# Side-chain changes in a minibinder against a bacterial aldehyde dehydrogenase

The site on this aldehyde dehydrogenase from Pseudomonadota posed a mixed chemical problem. Its strands displayed valines, serine and threonines beside aspartates, and a neighbouring helix added leucine and glutamates. A binder had to cover nonpolar surface while compensating polar groups for the water it displaced.

Target sequence, possibly a single domain: MITNQYRGRFYDVTSTVVAGGEYRGVFDVNSTSAEITDGVINEATSETYPTLEAAEDAADAAARRWIDIEADRT

Starting minibinder, 75 residues: SSIVERFEEIEDEFDEIRRAGLSVSIEELEEFLDKVEALIEDISREEPSILTKEMLYKLRRIRFIVENMIEVVAQ

Predicted starting complex, target first:
């Protein structure tokens, strides 16, 4: 079992089917390894995708982008 | 089989269910949800560790997604 890690944050990505048969990416960002069981952000991609792989790729990019924005905030 | 082996089997079945999309039946989803919930209960009785916390976290996310799928498929 593997938890994704980026810039000291753990995050997970998956996808879910939506009405019409396409997929939406879903990601969840944890604050630290000590808080891995308590998601800080649980979000879905704004777009839908024809395959679960495409949806997960989009969720991965969105999670990393969210982490970058948060880490760069002062 | 071990808790880790059961978890890996659930992850594989979750992938299959997601790939089936709208073709999966409510009955299949409910049976799968029962497996997920049973494992959550069993792991919750174990000594806490980094591994068990990670499995519980992922299982709770899987449960949430499957519950939402049931609503979508029920259309």

All structures and binding outcomes here were computed, not measured. Each step mutated the running best, initially the starting design.

## The target's strands and adjoining loops

Step 1 changed Met55 to Ile and Met69 to Leu in binder helix 3. Met55 had grazed target Met1, and Met69 had rested on target Val17. The variant was predicted to bind less tightly than the running best. Ile55 made no lasting contact and Leu69 only brushed Val17. Weaker packing may have contributed, although neither mutation was isolated.

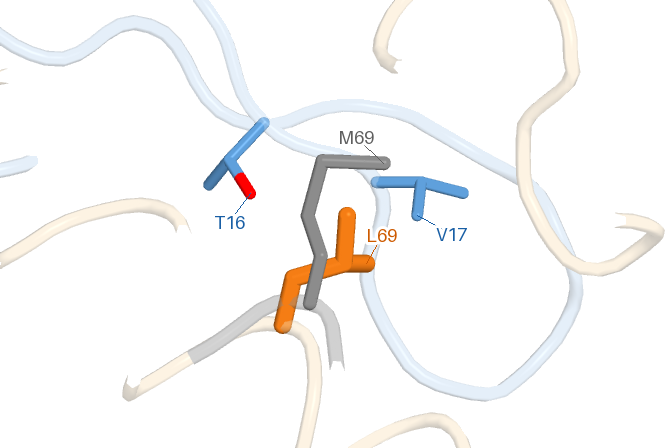
Met69 to Leu near target Thr16 and Val17, with the old side chain gray, the new one orange and target residues blue. Only one of the repeated predictions is pictured each time, with dashes for its possible hydrogen bonds; some don't hold up in repeat predictions, and the text doesn't count them.

Step 2 combined Leu22 to Gln in a binder loop with Lys53 to Asn and Ile65 to Gln in helix 3. Leu22 had covered target Val17 and Gly21, Ile65 had covered Thr14 and Thr16, and Lys53 had no regular partner. The modelled complex seemed far more loosely bound. No reliable arrangement emerged, plausibly because amides had replaced nonpolar contacts.

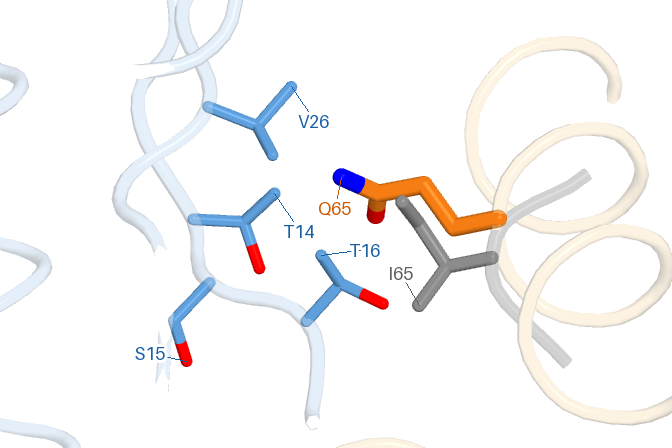
Ile65 to Gln near target Thr14, Ser15, Thr16 and Val26.

Step 3 changed Tyr57 to Gln in helix 3. The tyrosine had hydrogen-bonded to target Asp28 and Asn30 and lain against Ile36 and Thr37. Predicted binding stayed roughly flat, and the mutation was not kept. Gln57 retained the Asn30 bond and Ile36 contact, suggesting that the ring was dispensable.

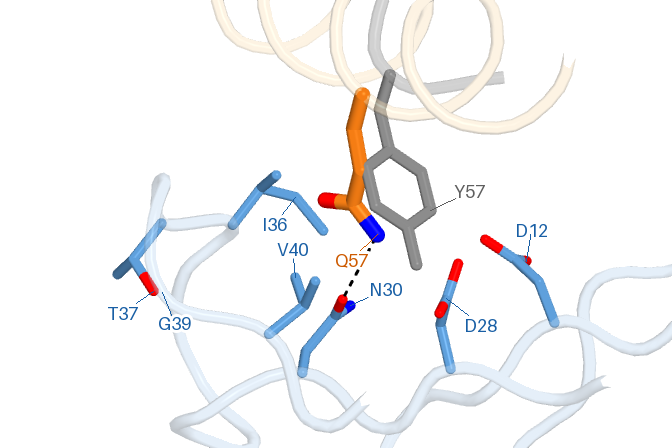
Tyr57 to Gln near target Asp28, Asn30, Ile36 and Thr37.

## The target's helix and neighbouring strand

Step 4 paired Arg19 to Asp in helix 1 with Met69 to Asn, opposite target Val17. Arg19 had formed a salt bridge with target Glu53, touched Leu52 and made a backbone hydrogen bond to Tyr23. The binder's computed hold loosened greatly, leaving its placement uncertain. Aspartate may have repelled Glu53, but Asn69 could also have contributed.

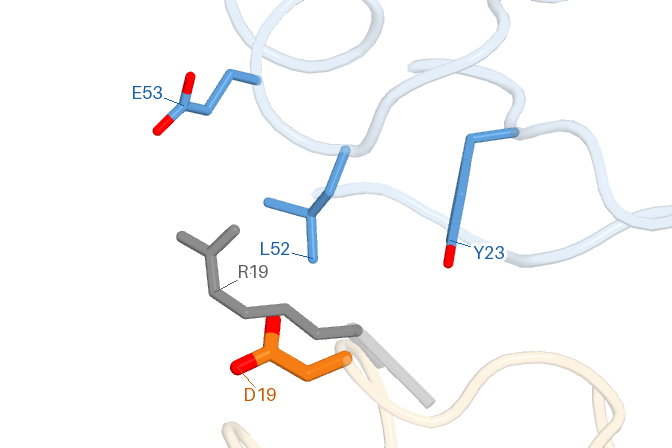
Arg19 to Asp near target Tyr23, Leu52 and Glu53.

Step 5 changed Arg18 to His in helix 1. The arginine had hydrogen-bonded to target Ser15, made a backbone bond to Tyr23, touched Leu52 and paired with Glu56. The mutation was expected to weaken the complex severely. No dependable geometry was found; the shorter, stiffer histidine perhaps could not reach Ser15.

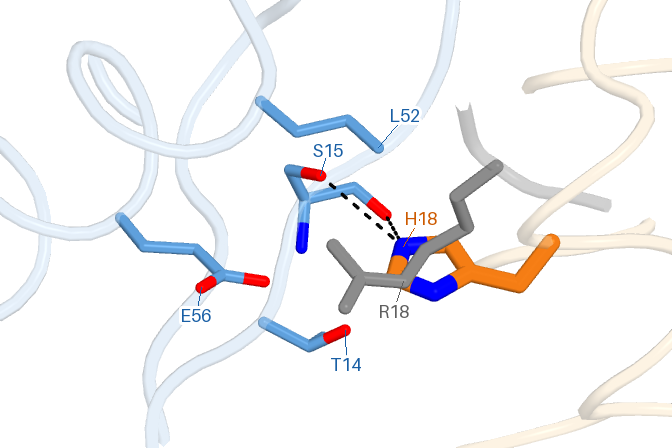
Arg18 to His near target Thr14, Ser15, Leu52 and Glu56.

Step 6 changed Arg18 to Gly, removing the side chain that met target Ser15 and Glu56. This binder was predicted to bind far less tightly and had no well-defined position. Glycine offered no side-chain hydrogen bond and may also have destabilized the helix.

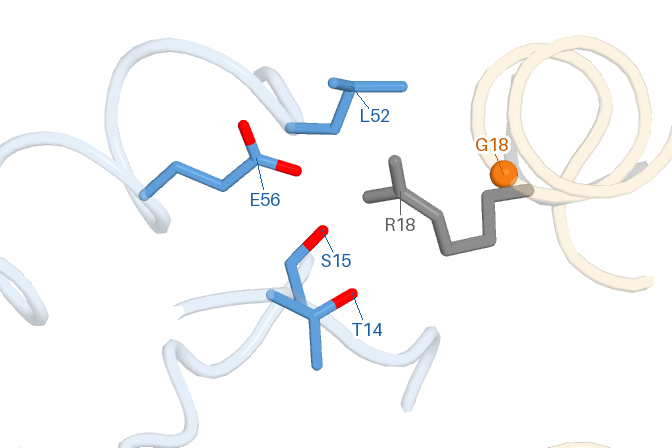
Arg18 to Gly, laid onto the earlier design's pose, near target Ser15, Leu52 and Glu56.

Step 7 changed Met69 to Thr at the contact with target Val17. The variant was predicted to bind more tightly and became the running best. Thr69 still rested on Val17, while binder Arg19 lost its backbone bond to Tyr23. A compact, beta-branched residue may have fitted better, although the contacts did not explain the gain.

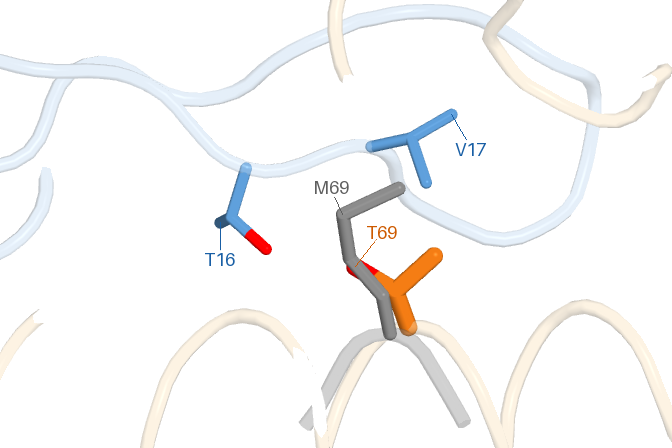
Met69 to Thr near target Thr16 and Val17.

## Acidic and nonpolar patches

Step 8 changed Arg61 to Glu in helix 3, where arginine had formed salt bridges with target Asp12 and Asp28. The modelled complex seemed much more loosely bound. It had no trustworthy arrangement, probably because the new carboxylate repelled the aspartates.

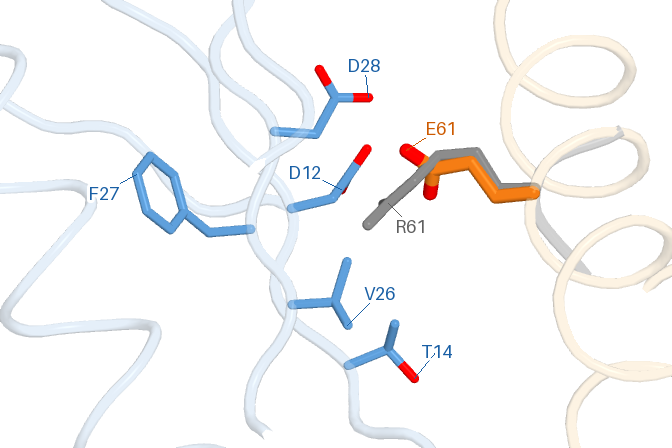
Arg61 to Glu, laid onto the earlier design's pose, near target Asp12 and Asp28.

Step 9 combined Glu11 to Arg in helix 1 with Arg61 to Gln and Ile65 to Trp. Glu11 had grazed target Met1, Arg61 had paired with the aspartates, and Ile65 had touched Thr16. Predicted binding fell steeply, and the binder could not be placed reliably. Lost charge pairing and crowding by tryptophan were plausible but inseparable causes.

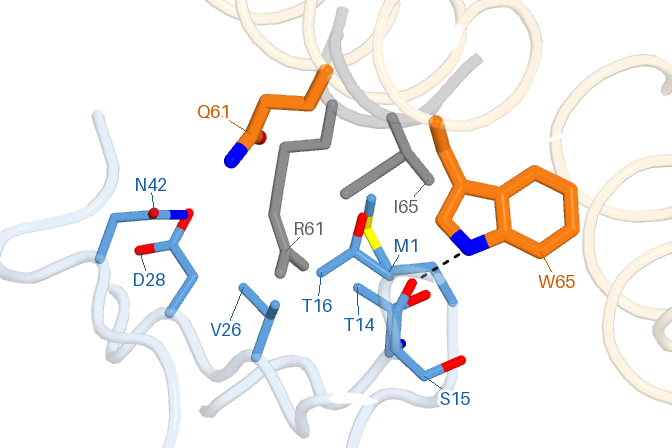
Arg61 to Gln and Ile65 to Trp near target Thr14, Thr16, Val26 and Asp28.

Step 10 changed Val72 to Phe near the end of helix 3, where valine had met target Val18. The computed hold loosened greatly. No clear binding mode remained, suggesting that this contact could not accommodate a bulky ring.

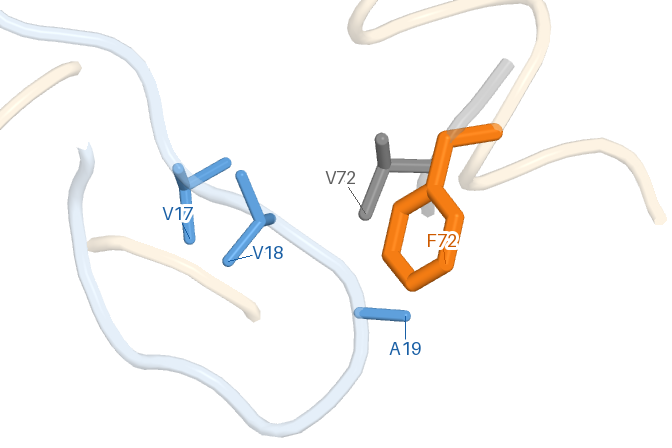
Val72 to Phe, laid onto the earlier design's pose, near target Val17, Val18 and Ala19.

## Binder helix 1, its loop and helix 3

Step 11 changed Arg18 to Ile, replacing a residue bonded to target Ser15, Tyr23 and Glu56. The mutation was expected to weaken the complex severely, and its geometry was uncertain. As with histidine and glycine, the likely deficit was a polar group able to reach Ser15.

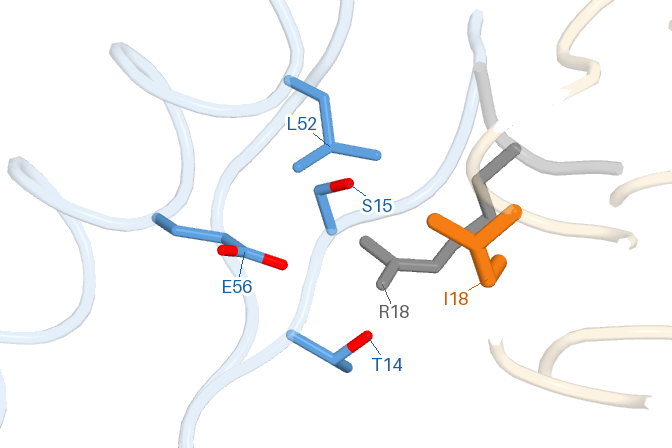
Arg18 to Ile near target Thr14, Ser15, Leu52 and Glu56.

Step 12 changed Phe7 to Pro early in helix 1, where the ring had lain against target Met1. This binder was predicted to bind about as tightly as the running best and was not kept. Pro7 made no persistent contact, so the ring had apparently contributed little.

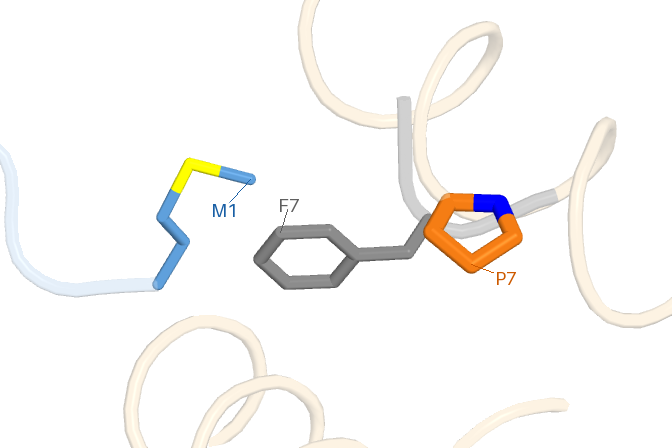
Phe7 to Pro near target Met1.

Step 13 changed Leu22 to Gln alone, at the loop's contact with target Val17 and Gly21. The variant was predicted to bind far less tightly, with no credible placement. This mutation could thus have accounted for step 2, probably because an amide suited the nonpolar patch poorly.

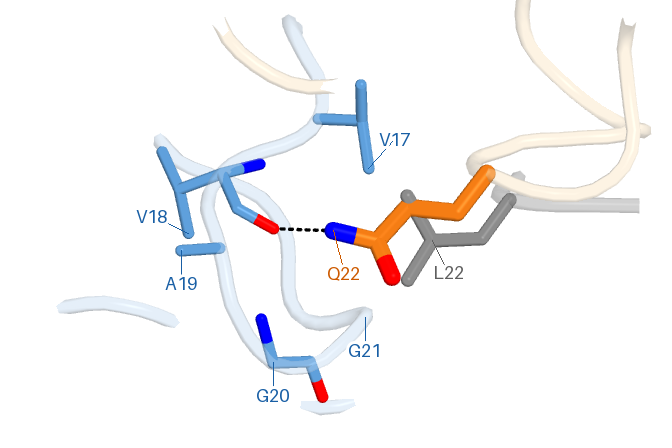
Leu22 to Gln near target Val17 through Gly21.

Step 14 combined Glu11 to Met, Leu29 to Val and Glu54 to Ser, in helices 1, 2 and 3 respectively. Glu11 had grazed target Met1, Glu54 had rested against it, and Leu29 had no regular target partner. The modelled complex seemed more tightly bound, and all three mutations were carried forward.

Met11 now packed against Met1, while Val29 and Ser54 made no lasting contact. Binder Phe14, Lys58 and Arg61 gained contacts with target Thr14, Thr3 and Asn42 respectively, although Arg61 lost its Asp12 bridge and Ile65 left Thr16. Nonpolar cover for Met1 may have helped, but no single mutation could be credited.

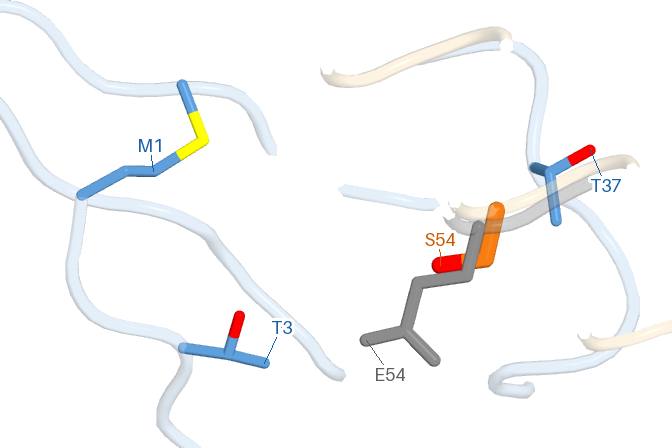
Glu54 to Ser near target Met1, Thr3 and Thr37.

Step 15 combined Arg19 to Tyr, Leu22 to Val and Lys58 to Gln. Arg19 had engaged target Leu52 and Glu53, and Leu22 had covered Val17 and Gly21. Lys58, in helix 3, had touched Met1, bonded to Thr3 and paired with Asp12. Predicted binding dropped sharply, leaving no convincing arrangement. Lost salt bridges or the shorter loop side chain could have been responsible.

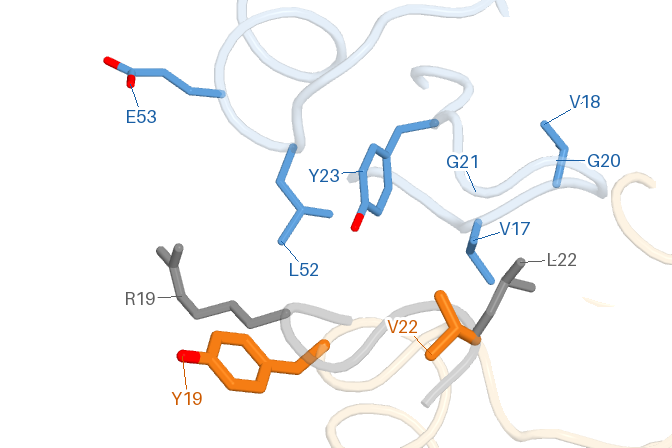
Leu22 to Val and Arg19 to Tyr near target Val17, Gly21, Leu52 and Glu53.

Step 16 combined Arg19 to Met, Arg61 to Gly and Asn68 to Tyr. The arginines had paired with target Glu53 and Asp28 respectively, while Asn68 in helix 3 had no consistent partner. The computed hold loosened greatly, and no reliable complex emerged. Removing positive charges from an acidic interface was a likely cause, though not an isolated one.

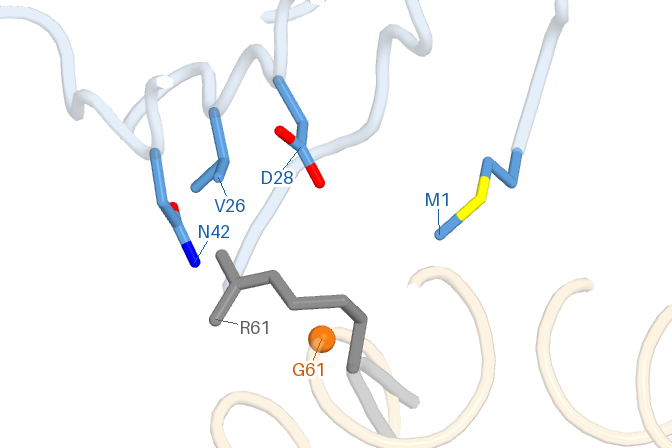
Arg61 to Gly near target Met1, Val26, Asp28 and Asn42.

Step 17 paired Arg18 to Gln with Tyr57 to Gln. Arg18 had bonded to target Thr14, Ser15, Tyr23 and Glu56; Tyr57 had bonded to Asp28 and touched Asp38 and Gly39. The pair was expected to strengthen the complex and was kept.

Gln18 hydrogen-bonded to both the side chain and backbone of Ser15, retained the backbone bond to Tyr23 and touched Leu52. Gln57 made only glancing contacts, while binder Ile50 met target Ile36 and binder Arg61 bonded to Asn42. Hydrogen bonding at position 18 apparently mattered more than the Glu56 salt bridge. Gln57 had been neutral in step 3, but in another background, so credit to Gln18 remained tentative.

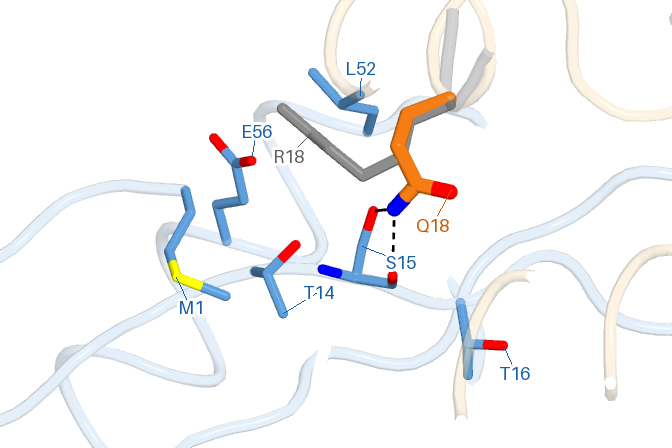
Arg18 to Gln near target Thr14, Ser15, Leu52 and Glu56.

## The whole interface

The best design carried Glu11 to Met, Arg18 to Gln, Leu29 to Val, Glu54 to Ser, Tyr57 to Gln and Met69 to Thr. It was predicted to bind far better than the start, with a confidently modelled interface.

Final sequence: SSIVERFEEIMDEFDEIQRAGLSVSIEEVEEFLDKVEALIEDISREEPSILTKSMLQKLRRIRFIVENTIEVVAQ

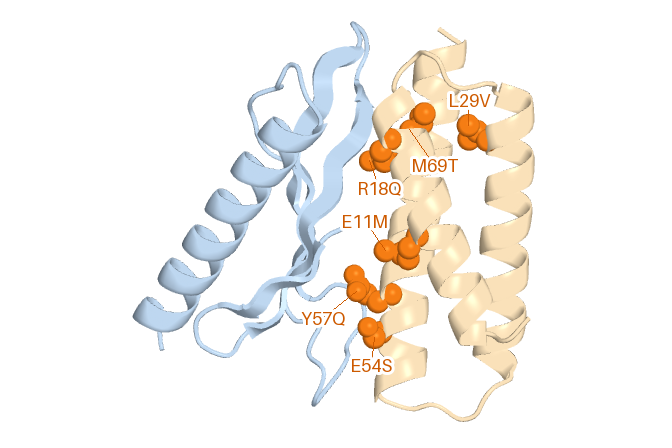
The final complex, with the target pale blue, the binder pale orange and side chains that differ from the start as orange spheres.

The predictions favored positive binder residues opposite the target's acids: Arg61 at Asp28 and, on evidence from combined mutations only, Arg19 at Glu53 and Lys58 near Asp12. Position 18 called for a long, flexible hydrogen-bonding side chain, glutamine or arginine, facing target Ser15. Binder Leu22, Ile65, Thr69 and Val72 supplied modestly sized packing along target Thr16 to Val18, while Met11 covered Met1, and Ile50 and Lys53 met Ile36. Aromatic rings at 7 and 57 appeared optional. The changes most clearly disfavored were an acid at 61, an amide at 22, a bulky ring at 72, and histidine, glycine or isoleucine at 18.